# Mutating a minibinder against a LytTR-type protein

The target was an HTH LytTR-type domain-containing protein from Eubacteriales. Its binding site spanned helices, strands and loops, and combined aromatic and small residues with several charged side chains.

Target sequence: MRIYLCDESAKERSAIKKCVDKYLRGNYQVSIKEFSSVENMLSELPVNKPSLMIVNLPEQKIKDPVIVKKLQGRKCNQKMIMTAASECYAMDAFSVYADGFLIKPFVQQQVDCALNRFQNMFYQMKKNISFMVDRTMKKFCLDEIIYMETCGHATMIHTLHGDFRTNCSLTRAKEKMPDGGDFVTCGKSYYINAGYIKDVTKTEIILRGGEQIYIPTRLQKELCLLWQMKVNNNIL

Starting sequence of the 78-residue minibinder: MRLFKRSDGASPAAVSEVLQYMRRVKANPGRPPTNLELLEVAGEYGYLRRAHANDPELEAQFDEAKVLIREAIEKYGQ

In silico complex, binder last:
């Protein structure tokens, strides 16, 4: 699946891309492609694959009947979020049958709300990994793994649906993980999904479920600084 | 700022909710919709129309909602 970002402004494309990347957290088999021209974006839309477009429509484009007709006539699996400079563009959104909207400047929480409508499209694209559990290959979606920890010579996988033990080392389990996931190494004993981190103190990682994971002394400065950088990018 | 809840995604009941909202807007001229509410209902209409493309049982509801939404945007937009 591909997300299509279309805006004449490179600054605005970068801003929305940061929000979309953070929403996905590397948990999905989804690529992002950028365009400065609506015509170029429309020429590259796949006919038989689901698509999500996040599109700013300049006045000249929204008044162009050829472009409007193409947008109105798009396939049911070609979803479009229209971006706007203000809330005063309801007729533009209605005229092209936009499936959603976003108002600039982009705020992470508002982008998350807009993308949540299309969760069924993303759900089918979830990255997963399989581990041997009790002689059976068990599949785990990356977004349901909270953290993994060393358990003797094995690995304990902590998920939203319970805890599972696999007979491989944490190092080996980390090597099997799909690329681009948002996971953090904490010493030799922990591999933590950053999506479940509530806070990072000087000495501990605090998970959203209340679990507290001690940070080895030599990593405390680094992990605290990295977390402060992530918080500053999210809160603003 | 959500006017419309989604428990079952794009159920036929969601179409009725859009139509009921627009009928209330028309019936209550002393409480006009905001620009943001007009944007939200426009997006909801587009989403639902695409989910229920060519459903004859819903066509009359979509037709009425389309008229009411356009009228409200023309009357209260900007």
């Amino acid at each position: 699946m591909r997300i299509y970002l279309c805006d004449e402004s490179a600054k605005e494309r970068s801003a929305i891309k940061k929000c979309v990347d953070k929403y996905l957290r590397g948990n999905y088999q989804v690529s992002i492609k950028e365009f400065s021209s609506v015509e170029n974006m429309l020429s590259e839309l796949p006919v038989n694959k689901p698509s999500l477009m996040i599109v700013n429509l300049p006045e000249q484009k929204i008044k162009d009947p050829v472009i409007v007709k193409k947008l109105q006539g798009r396939k049911c699996n070609q979803k479009m979020i229209m971006t706007a400079a203000s809330e005063c563009y309801a007729m533009d959104a209605f005229s092209v049958y936009a499936d959603g909207f976003l108002i600039k400047p982009f705020v992470q929480q508002q982008v998350d709300c807009a993308l949540n409508r299309f969760q069924n499209m993303f759900y089918q694209m979830k990255k997963n990994i399989s581990f041997m559990v009790d002689r059976t290959m068990k599949k785990f979606c990356l977004d349901e793994i909270i953290y993994m920890e060393t358990c003797g010579h094995a690995t304990m996988i902590h998920t939203l649906h319970g805890d599972f033990r696999t007979n491989c080392s944490l190092t080996r389990a980390k090597e099997k993980m799909p690329d681009g996931g948002d996971f953090v190494t904490c010493g030799k004993s922990y591999y933590i999904n950053a999506g479940y981190i509530k806070d990072v103190t000087k000495t501990e990682i605090i998970l959203r479920g209340g679990e507290q994971i001690y940070i080895p002394t030599r990593l405390q400065k680094e992990l605290c600084l990295l977390w402060q950088m992530k918080v500053n990018n999210n809160i603003l | 700022m959500r006017l419309f809840k989604r428990s079952d995604g794009a159920s036929p009941a969601a179409v009725s909710e859009v139509l009921q909202y627009m009928r209330r807007v028309k019936a209550n001229p002393g409480r006009p919709p905001t620009n943001l509410e007009l944007l939200e209902v426009a997006g909801e209409y587009g989403y639902l129309r695409r989910a229920h493309a060519n459903d004859p049982e819903l066509e009359a509801q979509f037709d009425e909602a389309k008229v009411l939404i356009r009228e409200a945007i023309e009357k209260y937009g900007q």

Binder helix 2 initially lay against target Glu87, Ala90, Phe94, Tyr97, Phe101 and Arg117, while helix 3 gathered mainly around target Phe94. All structures and binding effects were computed rather than measured. Each variant was built from, and compared with, the best binder so far, called the parent.

## Variant 1

With Glu44→Tyr/Tyr45→Leu/Gln78→Ile on the binder, predicted affinity decreased sharply relative to the parent. In the parent, Glu44 formed a salt bridge with target Arg117, Tyr45 lay against target Phe94 and Tyr97, and loop residue Gln78 touched target Cys88. The variant could not be placed reliably on the target. Losing either the charge pair or the aromatic packing could have mattered, but the mutations were not separated.

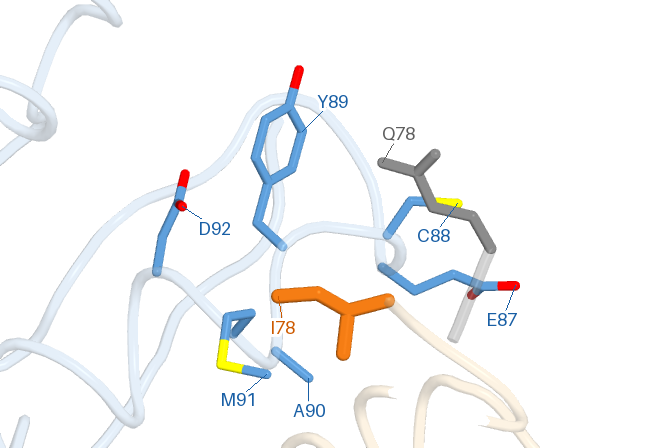
Gln78→Ile overlaid on the parent's pose near target Glu87, Cys88 and Met91, with the old side chain gray, the new one orange and target residues blue. Here and below, any dashes link polar atoms that lie close in one sampled model; the description keeps to bonds found in a majority of the models.

## Variant 2

Swapping in Gly43→Leu gave a stronger predicted binder. Lacking a side chain, Gly43 in helix 2 had only grazed the target, whereas leucine packed against target Ala98, Gly100 and Phe101. Filling this space apparently outweighed the loss of the Glu44 salt bridge and of the contacts that Leu36 and Glu40 had made with target Phe101. This variant became the parent.

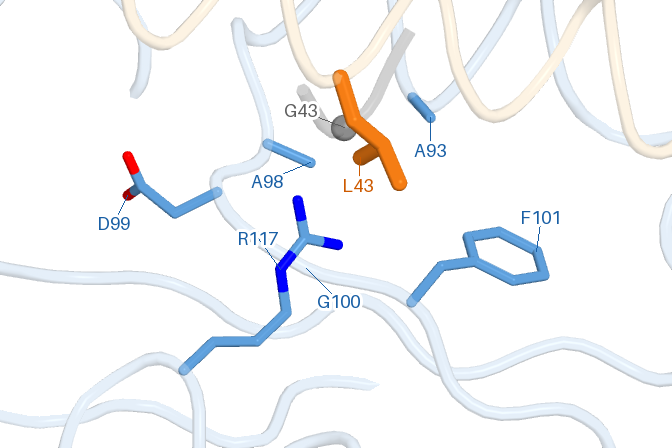
Gly43→Leu beside target Ala98, Gly100 and Phe101.

## Variant 3

In silico, the affinity of the Leu36→Phe/Arg49→Lys/Ile73→Val variant declined steeply. In the parent's helix 2, Leu36 touched target Glu87 and Arg49 touched target Tyr97, while Ile73 in helix 3 covered target Ala90, Met91 and Phe94. No dependable binding geometry emerged for the variant. Every mutation preserved charge or nonpolar character, which suggested that shape mattered at one or more of these positions.

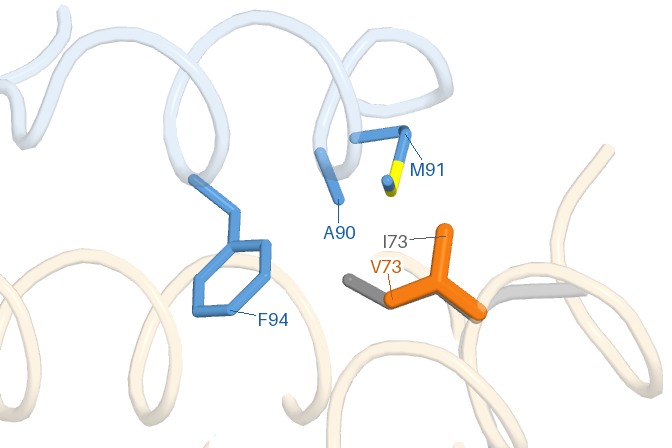
Ile73→Val beside target Ala90, Met91 and Phe94.

## Variant 4

The Gly9→Asp/Glu40→Asp/Leu43→Gly variant, set against the parent, was a weaker binder in the model. Loop position 9 made no stable contact in either form. Asp40 gained a salt bridge to target Arg117, which binder Arg2 and Phe4 also engaged, and Leu36 regained target Phe101. Gly43, however, gave up the leucine's packing. The decline was consistent with variant 2, although the aspartates may have contributed.

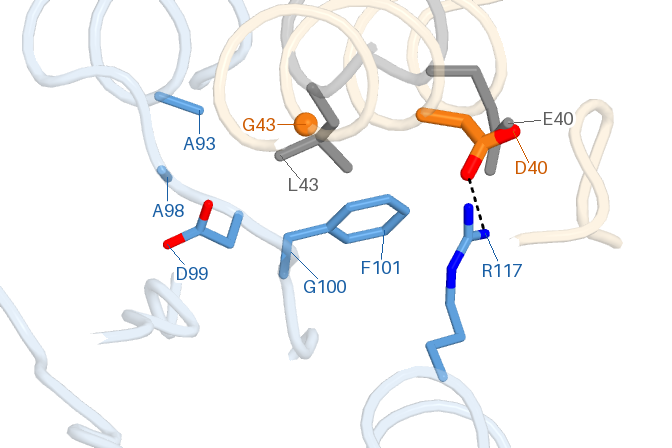
Leu43→Gly and Glu40→Asp near target Ala98, Gly100, Phe101 and Arg117.

## Variant 5

Asn35→Phe was predicted to make a poorer binder than the parent. Asn35 in helix 2 had touched target Glu87, and the phenyl ring reached target Ala90 and Phe101 as well. Meanwhile, Leu36 lost target Glu87 and Leu39 lost target Ala90. The larger side chain seemed to gain its contacts at its neighbors' expense.

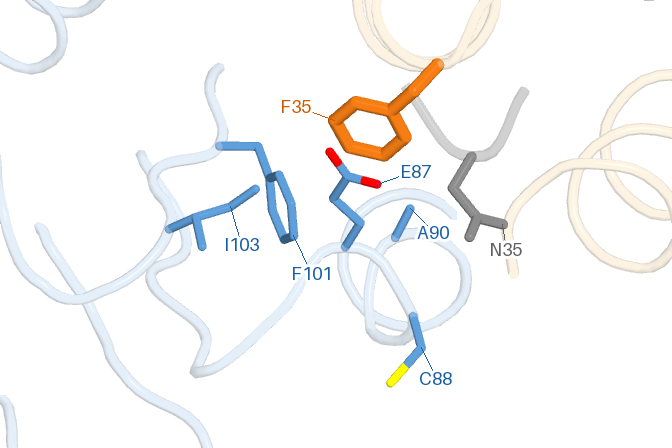
Asn35→Phe beside target Glu87, Ala90 and Phe101.

## Variant 6

With Arg50→Gly, predicted binding went down. From helix 2, Arg50 had formed a salt bridge with target Asp99, packed against target Arg74 and Tyr97, and hydrogen-bonded to the target backbone at Lys75 and Gln78. Glycine merely brushed target Cys76, although Glu44 recovered its salt bridge to target Arg117. In this parent, the arginine's contacts apparently repaid the cost of lying near the positive charges of target Arg74 and Lys79.

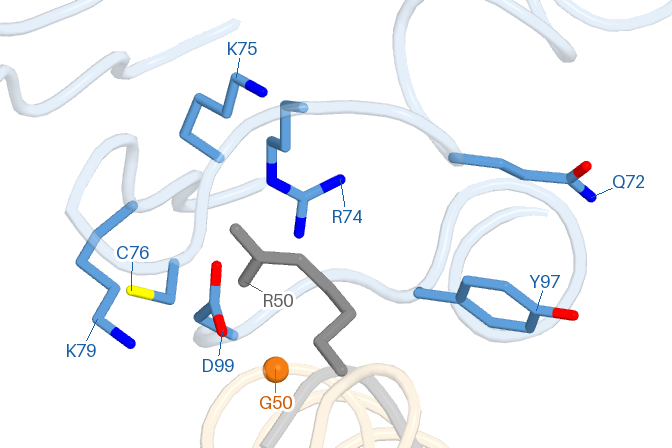
Arg50→Gly near target Arg74, Lys79, Tyr97 and Asp99.

## Variant 7

With Arg2→Val on the binder, computed affinity roughly matched that of the parent. Neither side chain at this loop position held a lasting contact with the target, which probably explained why so large a chemical change mattered so little. Arg2 was retained.

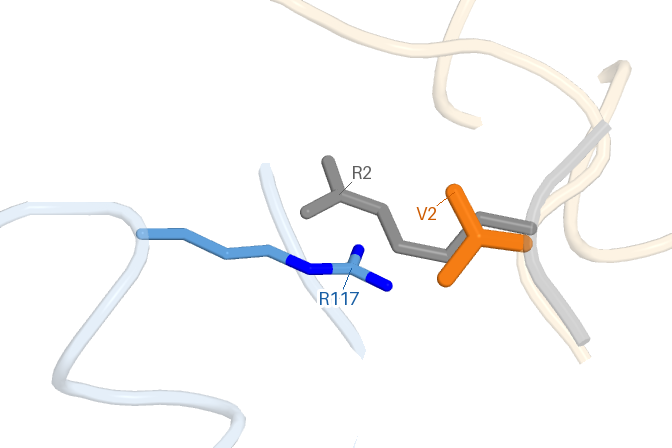
Arg2→Val shown with target Arg117.

## Variant 8

Swapping in Lys75→Arg left a design expected to bind much like the parent. The mutation preserved a positive charge on helix 3, and neither residue engaged the target consistently. The parent remained unchanged.

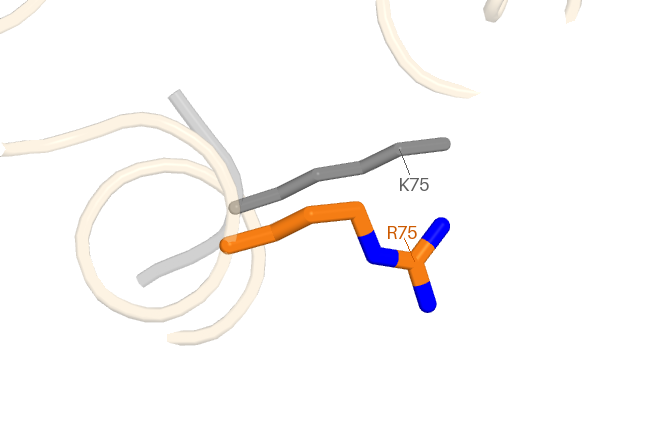
Lys75→Arg, with no target residue close enough to be drawn.

## Variant 9

In silico, the Tyr45→Lys variant's affinity fell far below the parent's. Tyr45 had rested against the rings of target Phe94 and Tyr97, and with lysine the model found no convincing complex. This single mutation showed that the position was sensitive, presumably because a flexible, charged chain could not replace a broad ring on an aromatic surface.

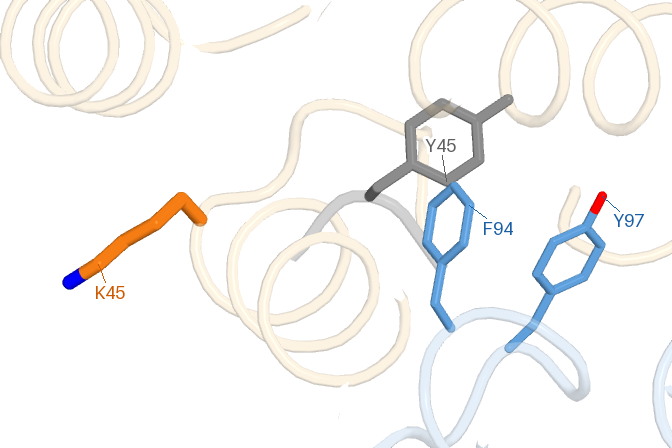
Tyr45→Lys overlaid on the parent's pose beside target Phe94 and Tyr97.

## Variant 10

Set against the parent, the Asn35→Ala/Arg50→Asp/Ile69→Leu variant was a much weaker predicted binder. Asn35 had touched target Glu87, Arg50 had paired with target Asp99, and Ile69 in helix 3 had met target Phe94. The variant's placement was too uncertain to reveal new contacts. Repulsion between Asp50 and target Asp99 was one possible cause, and altered packing at the other two positions was another.

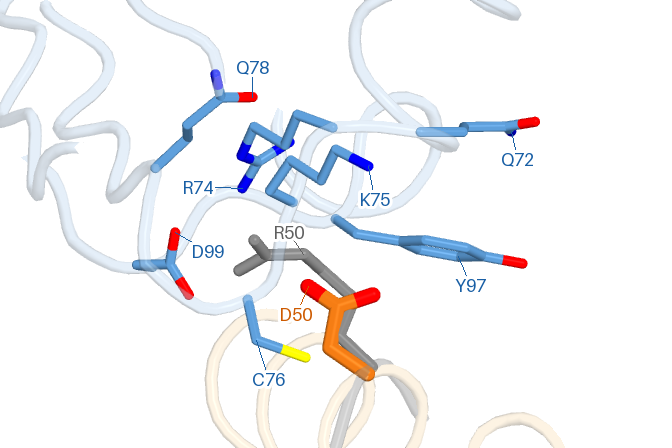
Arg50→Asp overlaid on the parent's pose near target Arg74, Tyr97 and Asp99.

## Variant 11

Leu39→Phe was expected to make a far poorer binder than the parent. Leu39 in helix 2 had fitted among target Glu87, Ala90 and Phe101, but the phenylalanine variant had no well-defined bound position. Because both residues are hydrophobic, the likeliest explanation was that the larger, rigid ring did not fit.

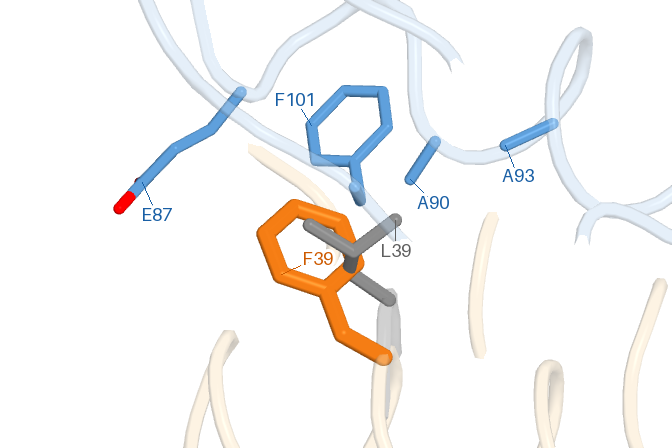
Leu39→Phe among target Glu87, Ala90, Ala93 and Phe101.

## Variant 12

With Leu43→Val/Asn54→Arg/Lys75→Arg, predicted binding went up substantially. Val43 still packed against target Gly100 and Phe101, while Leu36 and Glu40 regained target Phe101 and Glu44 again paired with target Arg117. Loop position 54 and helix position 75 made no stable contacts before or after.

The shorter valine may have filled the space without displacing its neighbors. Lys75→Arg alone had been neutral, but the other two mutations were not tested separately, so the gain belonged to the combination. All three were carried into the new parent.

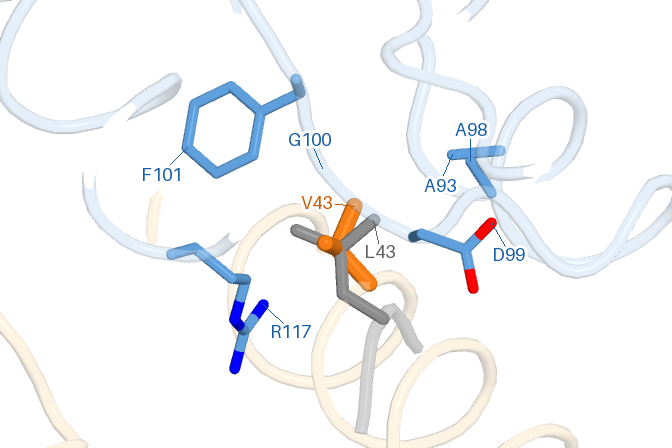
Leu43→Val near target Gly100, Phe101 and Arg117.

## Variant 13

For Arg6→Asn/Tyr45→Ile/Ile69→Arg, modelled affinity decreased greatly relative to the new parent. Loop residue Arg6 had only skimmed target Arg117, but Tyr45 and Ile69 had both contacted target Phe94, and Tyr45 also met target Tyr97. No reliable complex was obtained. Removing a ring and adding a charge beside this aromatic patch plausibly did harm, though the individual effects were unresolved.

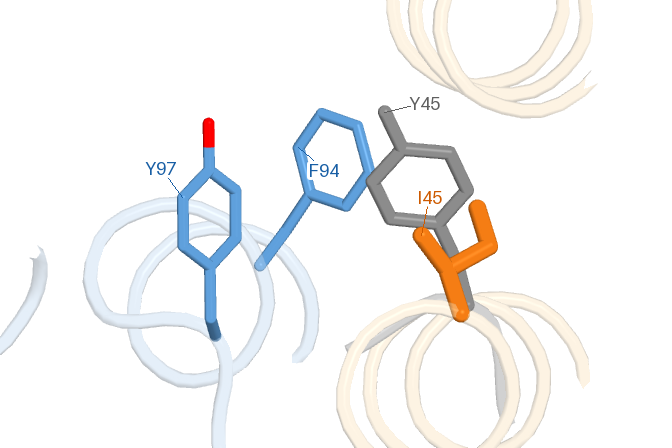
Tyr45→Ile overlaid on the parent's pose next to target Phe94 and Tyr97.

## Variant 14

Swapping in Asn35→Gly/Leu38→Val/Arg50→Val produced a much weaker predicted binder. Asn35 had contacted target Glu87 and Cys88, Leu38 had scarcely reached target Ala90, and Arg50 had bonded to target Asp99 and the target backbone. The variant's contacts could not be established. Glycine and valine both tend to be poor helix formers, so the mutations may together have destabilized helix 2.

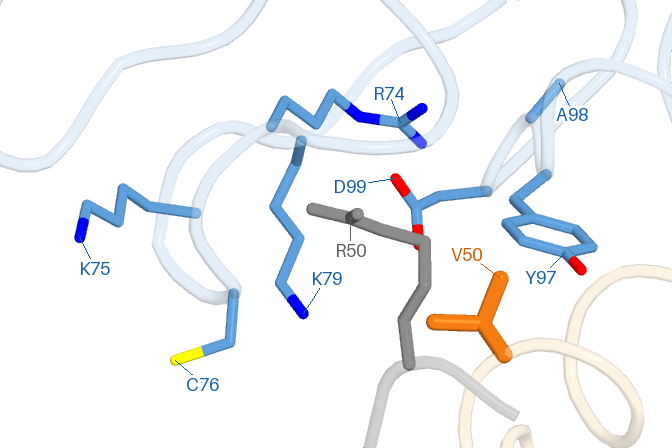
Arg50→Val near target Arg74, Tyr97 and Asp99.

## Variant 15

Arg50→Gly was tried again, now in the Val43 parent, and in silico affinity improved. The arginine's salt bridge to target Asp99, its backbone hydrogen bonds and its packing all disappeared, leaving glycine in faint contact with target Cys76 and Lys79. However, a positive charge near target Arg74 was also removed, and binder Arg49 now settled against target Tyr97.

Relief of repulsion and local repacking may have tipped the balance, although the contacts did not fully explain the reversal from variant 6. The same mutation had opposite effects in two closely related backgrounds. This variant became the parent.

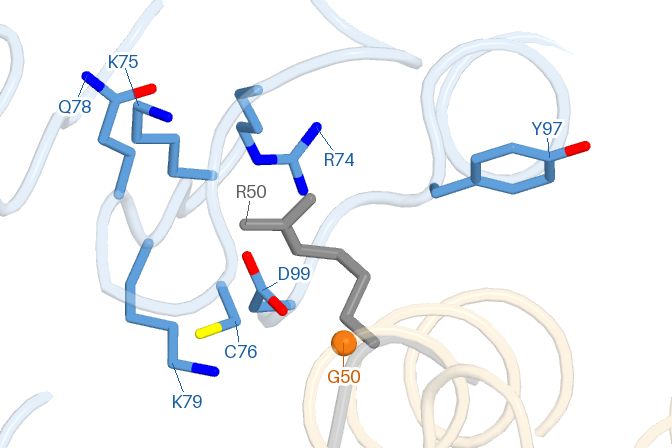
Arg50→Gly near target Arg74, Cys76, Lys79, Tyr97 and Asp99.

## Variant 16

The Gly46→Asn/Lys66→Glu/Glu74→Gln variant was, by prediction, about equivalent to the parent. Where glycine had hardly met the target, Asn46 in helix 2 hydrogen-bonded to the backbone of target Ala93 and Ala98 and packed against target Tyr97 and Ala98. In helix 3, Glu66 kept target Phe94 but lost the hydrogen bond to target Tyr97, and Gln74 kept target Met91. Tyr45 and Arg49 also lost target Tyr97, and Tyr47 lost target Asp99. Gains and losses appeared to cancel, and the parent was kept.

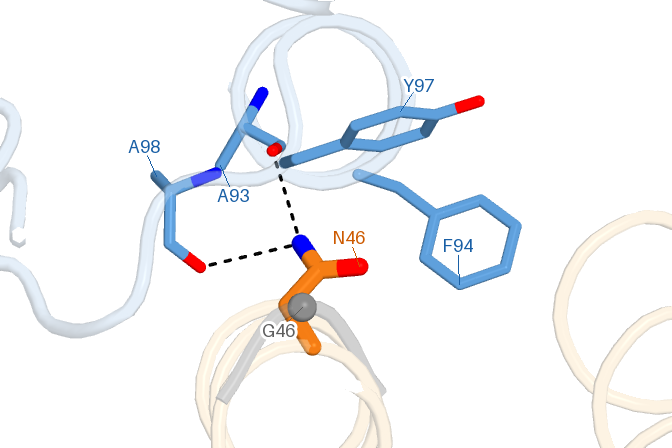
Gly46→Asn beside target Ala93, Phe94, Tyr97 and Ala98.

## Variant 17

Glu40→Ala was predicted to leave the binder on par with the parent. Glu40 in helix 2 had leaned on target Phe101, whereas alanine made no lasting contact. Leu36 also lost target Phe101, and Val43 lost a contact that it made with target Ala98 in this parent. These interactions seemed to contribute little overall. The mutation was not adopted.

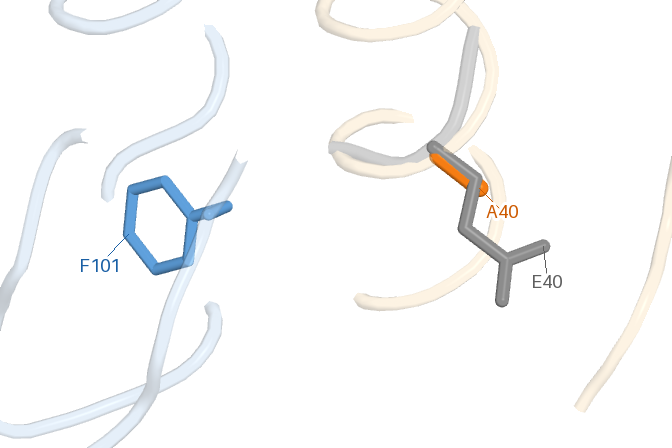
Glu40→Ala beside target Phe101.

## Variant 18

With Arg2→Tyr/Glu44→Gln/Lys66→Ile, computed binding went down sharply. Arg2 had only brushed target Cys113, but Glu44 had paired with target Arg117, and Lys66 had packed against target Phe94 while hydrogen-bonding to target Tyr97. The variant had no trustworthy bound structure. Glutamine lacks the charge for that salt bridge and an isoleucine side chain cannot hydrogen-bond, but no single mutation could be blamed.

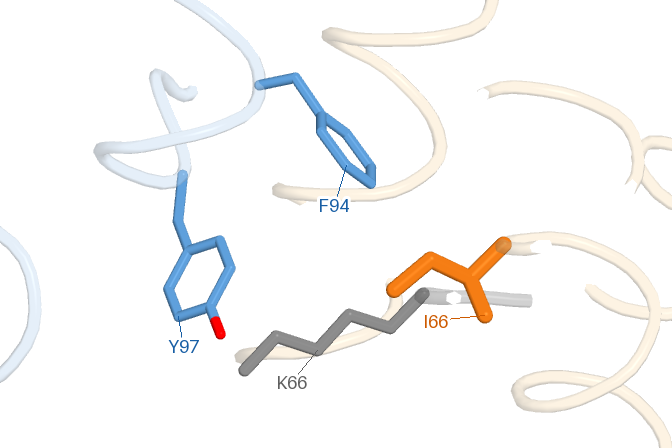
Lys66→Ile beside target Phe94 and Tyr97.

## The final design and what the target wants

The best design was variant 15, which carried Gly43→Val/Arg50→Gly/Asn54→Arg/Lys75→Arg relative to the start. Its interface was modelled with confidence, and it was predicted to bind far better than the starting design.

Final sequence: MRLFKRSDGASPAAVSEVLQYMRRVKANPGRPPTNLELLEVAVEYGYLRGAHARDPELEAQFDEAKVLIREAIERYGQ

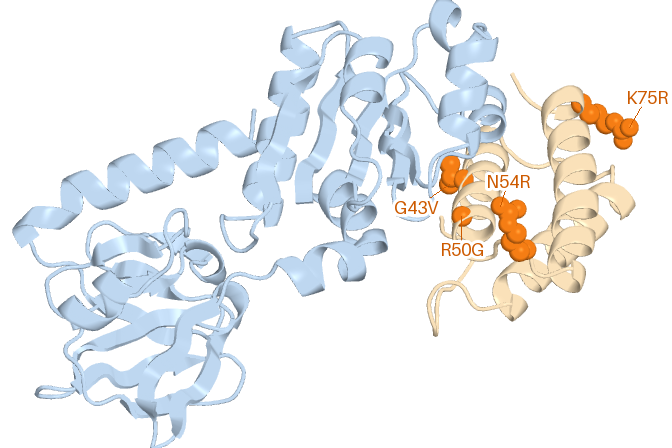
The final complex, with the target pale blue, the binder pale orange and side chains that differ from the start shown as orange spheres.

The predictions favored close packing around target Phe94 and Tyr97. Binder Tyr45 met both rings, and every variant that replaced it fared much worse, although only lysine was tested alone. Binder Ala42, Lys66, Ile69, Arg70 and Ile73 also surrounded target Phe94. Near target Phe101, the favored side chains were aliphatic and moderate in size: leucine at binder position 39, and valine or leucine rather than glycine at 43, with valine in the best combination.

The best design also retained a salt bridge from Glu44 to target Arg117 and a hydrogen bond from Lys66 to target Tyr97, though neither residue was mutated alone. Position 50 faced mixed charges, and glycine was favored there only once Val43, Arg54 and Arg75 were present. Positions 2, 40 and 75 tolerated the single mutations tried. The changes to avoid, by prediction, were bulky rings at 35 or 39 and loss of the aromatic side chain at 45.